User: The target is an HMA domain-containing protein from unclassified Elusimicrobiota.

Target sequence: MLGGMNLTALALFACLAAPVGAAPDVKDYAKLPPGRYSIEIQGMLSTICARAISAQWSTIPEVEKAAVDFDKGLAVVTIRIDKTLKVSVLRKALKQAERTANLGATYDLRDIHYLPYL

Starting nanobody, numbered sequentially: QVQLVESGGGPVEAGGSLRLSCAASGRTRSINFFAWFRQAPGKEREFLSVLLWSRDRTSIADSVKGRFTMSRDPAKITVYLQMNGLKPEDTAVYYCAAARPSEYFRVRSVADYYDWGQGTQVTVSS

Here is the predicted structure of the unmutated complex.
């Protein structure tokens, strides 16, 4: 069978079979195990938005690092080893970032993709 | 000067849909935000949506999220408001507004928009 070679290849095939993430909201009960994630963020209308989101997400105990790229509308979030983070916690902190930025913009997260390398 | 002309309003039955257009002309090069507001009789203007022109990014008011969407046609310097699932409570004059770049621009504040259209009436019957 495709044992040793297939561990990485089978994981890649399973990752390629992941749902097309174009439309549906990411479920609040979904959990993110340790690792790096690319997260699409809608609604950032200035760099103040990106700074506010990065600051709020970085206060989450399970989050090792949250880097938000205003120009790409994306964040890279690293979940600490031995931790699991619910998406609902990210959404709650996102709403807090709306208040701290205080520009009237509203944010939503969309596609979350695990980054299996780097 | 910038001129904003709204169109696409009119009567519609409850549950129906309309698409409003706002065409910008004149000195449009410095505009970075377009917004939709509405005003029902006897009420203050209500923020509906804003579009950051340079990035084609939008934000929608919670009261209409899921029913209204904002979009643009950059070739025509035009923004749209697609309104679905219309209710009698959506009856109002709908206004387009535009603003220049500012880092601290408050997207929901009427006072921060200096260029306004004349408005288009939307009337939703029961």
């Amino acid at each position: 069978m495709l044992g040793g070679m297939n561990l990485t290849a089978l994981a890649l095939f399973a990752c390629l079979a992941a749902p097309v993430g174009a439309a549906p909201d990411v479920k609040d009960y979904a959990k993110l195990p340790p690792g790096r994630y690319s997260i699409e963020i809608q609604g950032m209308l200035s760099t103040i938005c990106a700074r506010a989101i990065s600051a709020q997400w970085s206060t989450i105990p399970e989050v090792e690092k949250a880097a938000v790229d205003f120009d790409k509308g994306l964040a890279v979030v690293t979940i600490r080893i031995d931790k699991t983070l619910k998406v609902s916690v990210l959404r709650k902190a996102l709403k807090q970032a709306e208040r701290t930025a205080n520009l009237g913009a509203t944010y939503d997260l969309r596609d979350i993709h695990y980054l299996p390398y780097l | 000067q910038v001129q904003l002309v709204e169109s696409g309003g009119g009567p519609v039955e409850a549950g129906g849909s309309l698409r409003l257009s706002c065409a910008a002309s004149g000195r449009t090069r410095s505009i970075n935000f377009f917004a939709w507001f509405r005003q029902a009789p006897g009420k203050e203007r209500e923020f509906l949506s804003v579009l950051l022109w340079s990035r084609d990014r939008t934000s929608i008011a919670d009261s209409v999220k899921g029913r209204f969407t904002m979009s643009r046609d950059p070739a025509k310097i035009t923004v749209y408001l697609q309104m679905n699932g219309l209710k009698p409570e959506d009856t109002a004059v709908y206004y387009c507004a535009a603003a220049r770049p500012s880092e601290y621009f408050r997207v929901r504040s009427v006072a921060d928009y200096y260029d306004w259209g004349q408005g288009t009436q939307v009337t939703v019957s029961s």

All structures and binding effects here are predicted, not measured.

Would Arg108Asn strengthen the binder's grip on the target?

Model: Yes, it strengthens predicted binding, and this mutant becomes the current lead. In CDR3, Arg108 rests against target Gly104 and hydrogen-bonds to its backbone. Asparagine keeps the packing but loses the bond, so the contacts don't explain the gain.

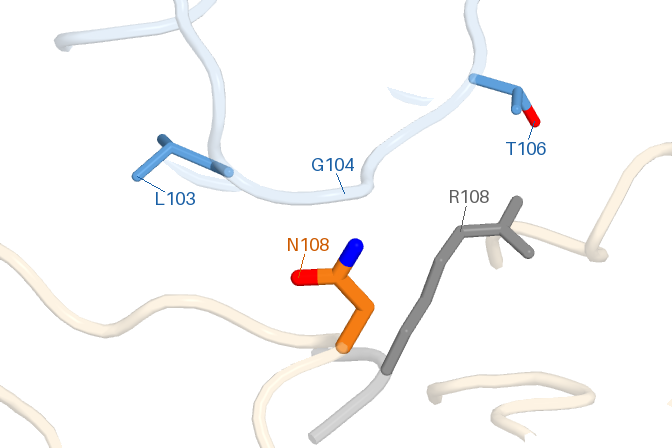
Arg108Asn, with the old side chain gray, the new one orange, and target Leu103, Gly104 and Thr106 blue. Dashes in these pictures mark polar contacts in a single prediction; the discussion ignores those that don't recur across predictions.

User: Does Arg55Tyr/Val107Leu/Asn108Lys bind more tightly than the current lead?

Model: No, it is predicted to bind far less tightly, with no reliable placement on the target. It removes CDR2 Arg55's salt bridge to target Asp71 and alters both CDR3 residues lying against target Gly104. Any of these could be responsible.

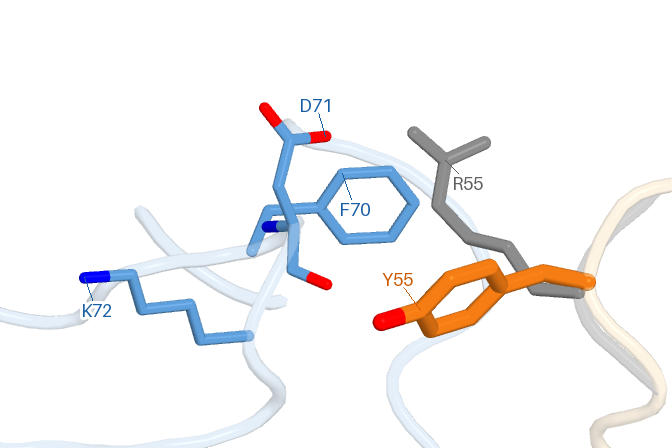
Arg55Tyr, overlaid on the earlier design's pose, beside target Phe70, Asp71 and Lys72.

User: Does Arg57Asp/Thr58Ile/Tyr104Phe push affinity up or down?

Model: Far down in the prediction, and no convincing complex forms. In the current lead, CDR2 Arg57 hydrogen-bonds to the backbone of target Met44, Phe70 and Asp71, Thr58 grazes target Gly43, and CDR3 Tyr104 leans on target Ile48. Aspartate cannot donate arginine's hydrogen bonds, a plausible cause, though the other mutations may contribute.

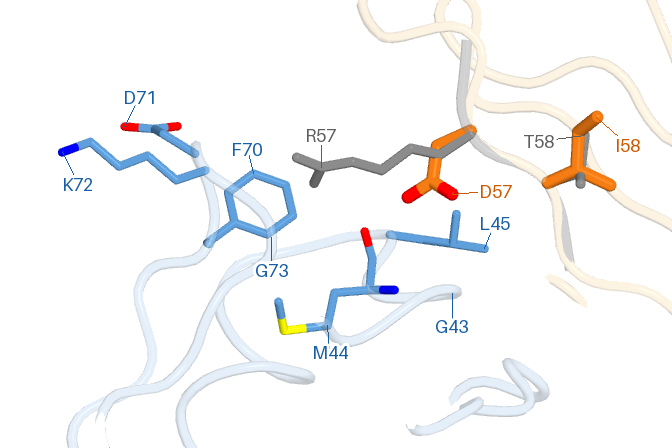
Arg57Asp/Thr58Ile, overlaid on the earlier design's pose, near target Gly43, Met44, Phe70 and Asp71.

User: Does Val107Asn do anything to binding at all?

Model: Yes, it greatly weakens modelled binding, leaving the binder's position uncertain. Val107 nestles against target Leu45 and Gly104 while its backbone hydrogen-bonds to that of target Leu103. A polar amide probably suits this hydrophobic spot poorly.

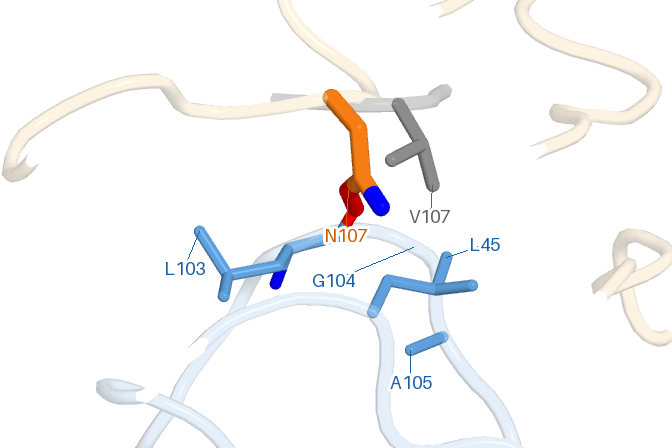
Val107Asn beside target Leu45, Leu103, Gly104 and Ala105.

User: Which direction does binding move with Arg55Lys?

Model: Predicted binding stays about flat, so the current lead stands. Lysine gives up arginine's contact with target Phe70 but preserves the salt bridge to target Asp71, suggesting that the charge matters more than that packing.

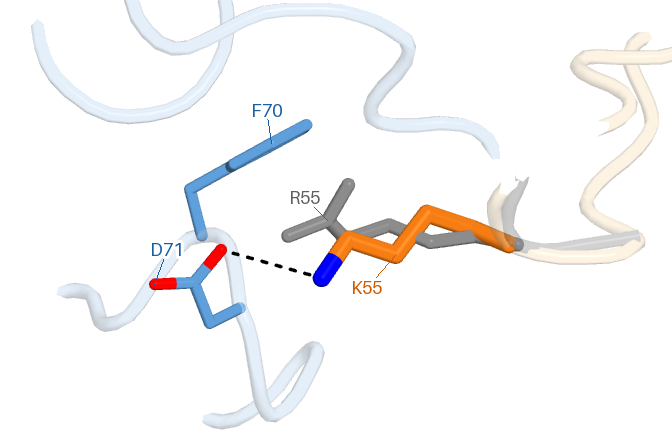
Arg55Lys beside target Phe70 and Asp71.

User: How should Ser59Thr rank against the current lead?

Model: Far below it in predicted binding, with no dependable bound structure. In CDR2, Ser59 touches target Ala105 and hydrogen-bonds to the backbone and side chain of target Thr106. Threonine retains the hydroxyl, so its extra methyl, branching close to the backbone, may crowd the site.

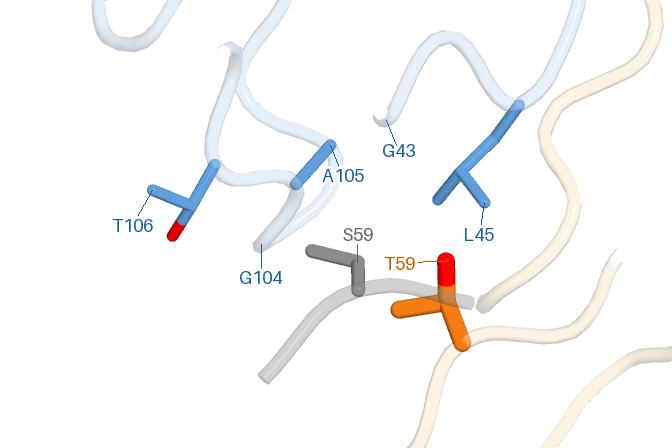
Ser59Thr near target Gly43, Leu45, Ala105 and Thr106.

User: Would Arg55Val strengthen the grip?

Model: No, the computed grip is much weaker, and no clear binding arrangement emerges. Short, uncharged valine cannot replace Arg55's salt bridge to target Asp71. Since lysine is tolerated, this position appears to need a long, positive side chain.

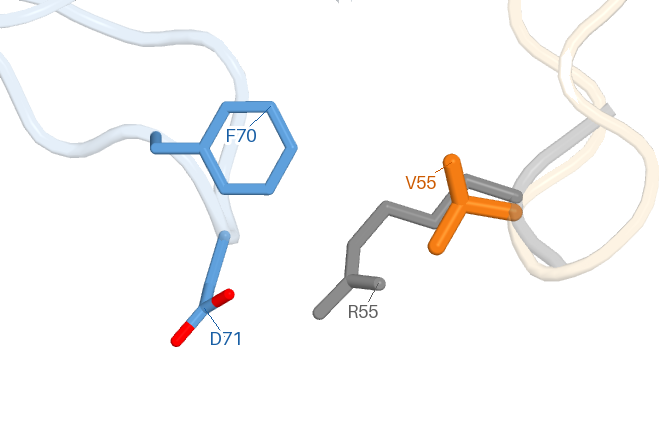
Arg55Val beside target Phe70 and Asp71.

User: Does the Ser59Asn mutant bind more tightly than the current lead?

Model: Yes, it is predicted to, and it takes over as the current lead. Asn59 loses serine's bond to the target's Thr106 side chain but keeps the backbone bond and the contact with target Ala105. It also reaches the target's Gly43 backbone and packs against its Leu45. Bridging two target loops seems to outweigh losses elsewhere: binder Arg55's contact with target Phe70 and binder Ile60's backbone bond to target Thr106.

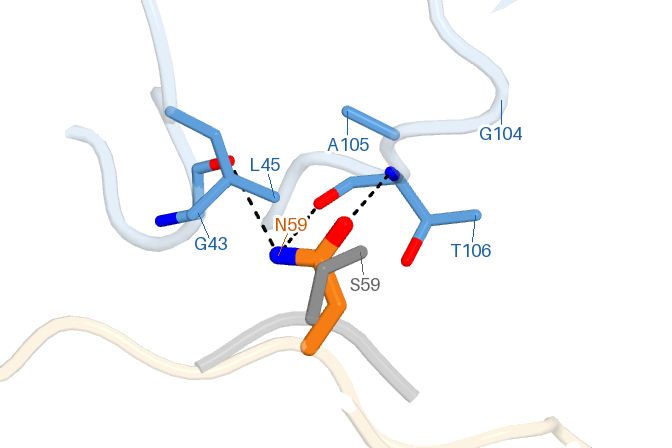
Ser59Asn near target Gly43, Leu45, Ala105 and Thr106.

User: In your view, does Phe33Lys/Arg57Glu/Arg106Met raise or lower affinity?

Model: It sharply lowers expected affinity, and the binder cannot be placed with confidence. In the current lead, CDR1 Phe33 rests on target Leu45, Arg57 bonds to the target backbone, and CDR3 Arg106 hydrogen-bonds to target Asn102. The mutant puts charge at a hydrophobic contact and removes hydrogen-bond donors, effects that cannot be separated here.

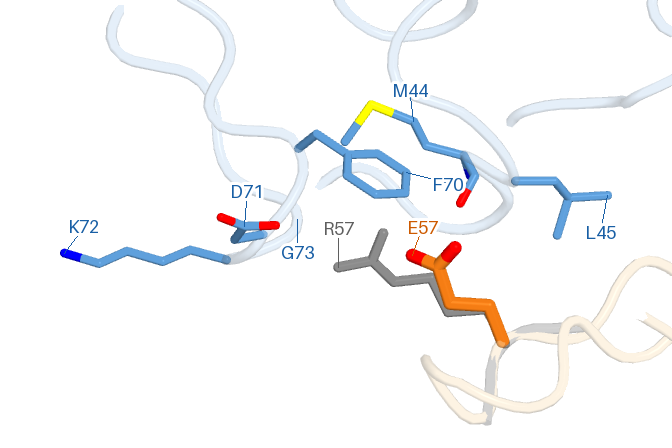
Arg57Glu, overlaid on the earlier design's pose, near target Met44, Phe70 and Asp71.

User: Does Phe33Ile/Arg55Lys/Asn59Ile affect binding at all?

Model: Yes, predicted binding weakens greatly. Ile33 loses phenylalanine's contact with target Leu45. Ile59 sits against target Gly43, Leu45 and Ala105 but cannot make asparagine's hydrogen bonds. Lys55 keeps the salt bridge, and binder Glu103 gains contact with target Ile48. Positions 33 and 59 are the likelier causes, though neither is isolated.

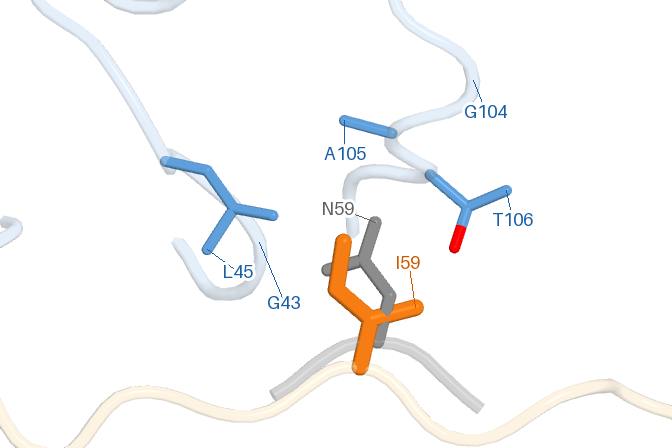
Asn59Ile near target Gly43, Leu45, Ala105 and Thr106.

User: Which way does binding move with Arg55Lys/Phe105Ile/Asn108Arg?

Model: Upward in the prediction, making this the current lead. Lys55 keeps the salt bridge to target Asp71 and also packs against it. The restored Arg108 again bonds to the backbone of target Gly104, while CDR3 Ile105, like phenylalanine, only brushes target Leu103. Elsewhere, binder Glu103 gains packing and a hydrogen bond with target Thr47, and binder Arg106 loses its bond to target Asn102. CDR3 may settle differently, but no single mutation can take the credit.

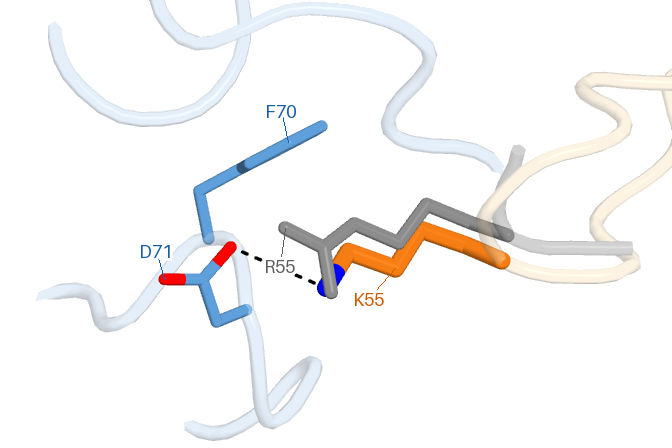
Arg55Lys beside target Phe70 and Asp71.

User: Where does Val107Leu rank against the current lead?

Model: Far below it in computed binding. Leucine keeps the contact with target Leu45 and the backbone bond to target Leu103, but presses on that residue instead of target Gly104. Binder Glu103 also loses its packing and backbone-directed bond at target Thr47. The larger side chain may nudge CDR3 out of place, so hydrophobicity alone seems insufficient.

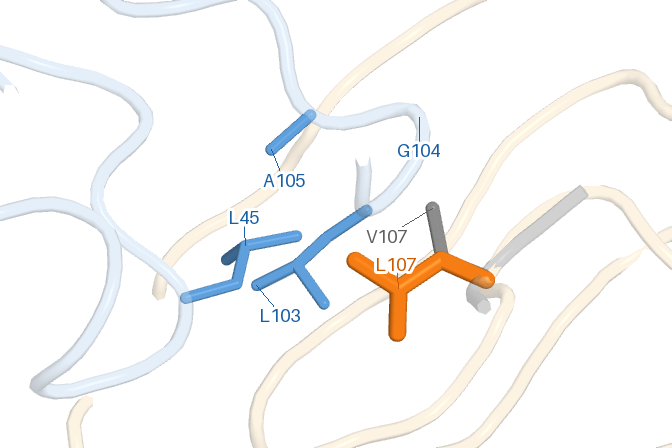
Val107Leu beside target Leu45, Leu103, Gly104 and Ala105.

User: Would Asn32Asp strengthen the binder's hold?

Model: No, predicted binding stays roughly where it is, and the mutation is not kept. Neither side chain at this CDR1 position makes lasting contact with the target.

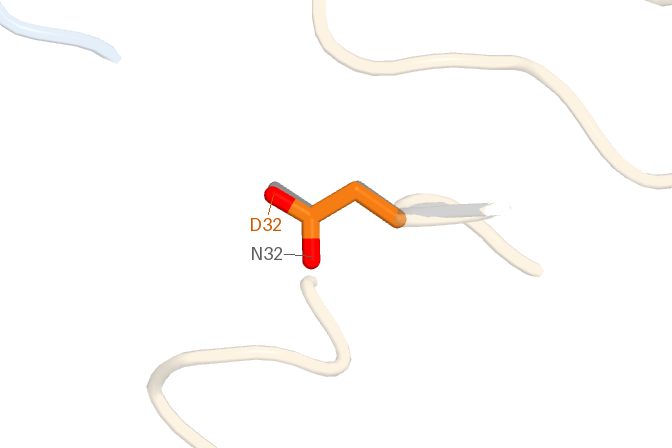
Asn32Asp, with no target residue close enough to draw.

User: Does Phe33Trp/Arg106His/Ser109Asp bind more tightly than the current lead?

Model: No, less tightly, as modelled. Trp33 packs against target Leu45 and His106 against target Asn102 and Leu103, where their predecessors make only glancing contact. Binder Lys55 gains contact with target Phe70, and CDR3 position 109 still has no steady partner. However, binder Glu103 loses contacts with target Ser46 and Thr47. That may outweigh the added packing, though which mutation causes it is unclear.

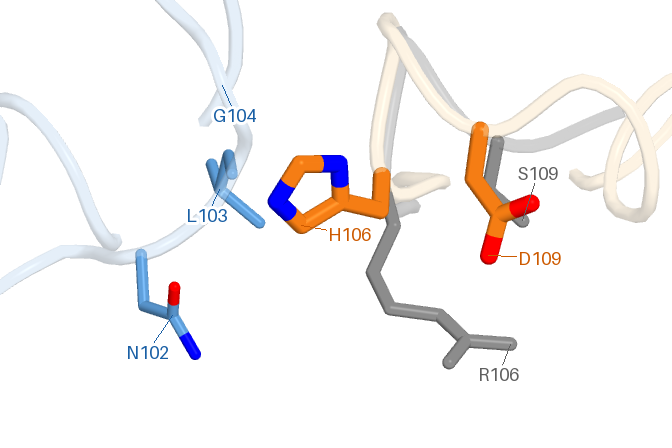
Arg106His/Ser109Asp near target Asn102, Leu103 and Gly104.

User: Does Asn32Asp/Lys55Gly/Asn59Ser push affinity up or down?

Model: Predicted affinity falls steeply, with no trustworthy bound structure. Glycine removes the salt bridge to target Asp71, and serine replaces the asparagine bridging target Gly43 and Thr106. Asn32Asp is neutral alone, so the other two are the likelier causes.

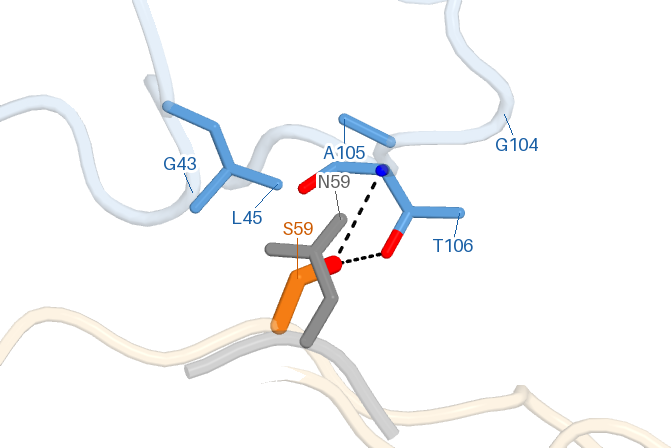
Asn59Ser near target Gly43, Leu45, Ala105 and Thr106.

User: Which design is best overall, and what does this target want from a binder?

Model: The best carries Arg55Lys/Ser59Asn/Phe105Ile, with position 108 back to its original arginine. It is predicted to bind far better than the starting nanobody, with a confidently modelled interface.

Final sequence: QVQLVESGGGPVEAGGSLRLSCAASGRTRSINFFAWFRQAPGKEREFLSVLLWSKDRTNIADSVKGRFTMSRDPAKITVYLQMNGLKPEDTAVYYCAAARPSEYIRVRSVADYYDWGQGTQVTVSS

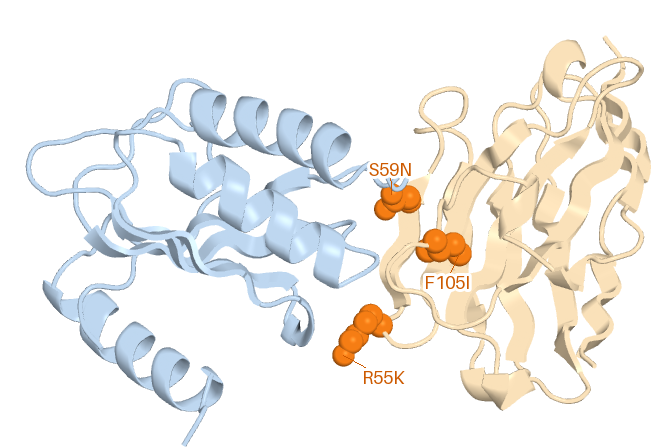
The final complex, with the target pale blue, the binder pale orange, and side chains that differ from the start as orange spheres.

The predictions favor an interface carried by CDR2 and CDR3, combining hydrogen bonds to the target's backbone with packing around its Leu45. In CDR2, they favor lysine or arginine at 55 for target Asp71, and asparagine at 59 to link target Gly43 and Thr106. Hydrophobic Leu52 covers target Leu45, and Arg57 bonds to the target backbone, though neither is tested alone.

In CDR3, they favor compact, hydrophobic valine at 107. The best design also places Glu103 against target Ser46 and Thr47, and Tyr104 against target Ile48. Binder position 108 accepts arginine or asparagine.

They disfavor losing the positive charge at 55, branching near the backbone at 59, a polar or larger residue at 107 and, judging only from combined mutations, an acidic residue at 57.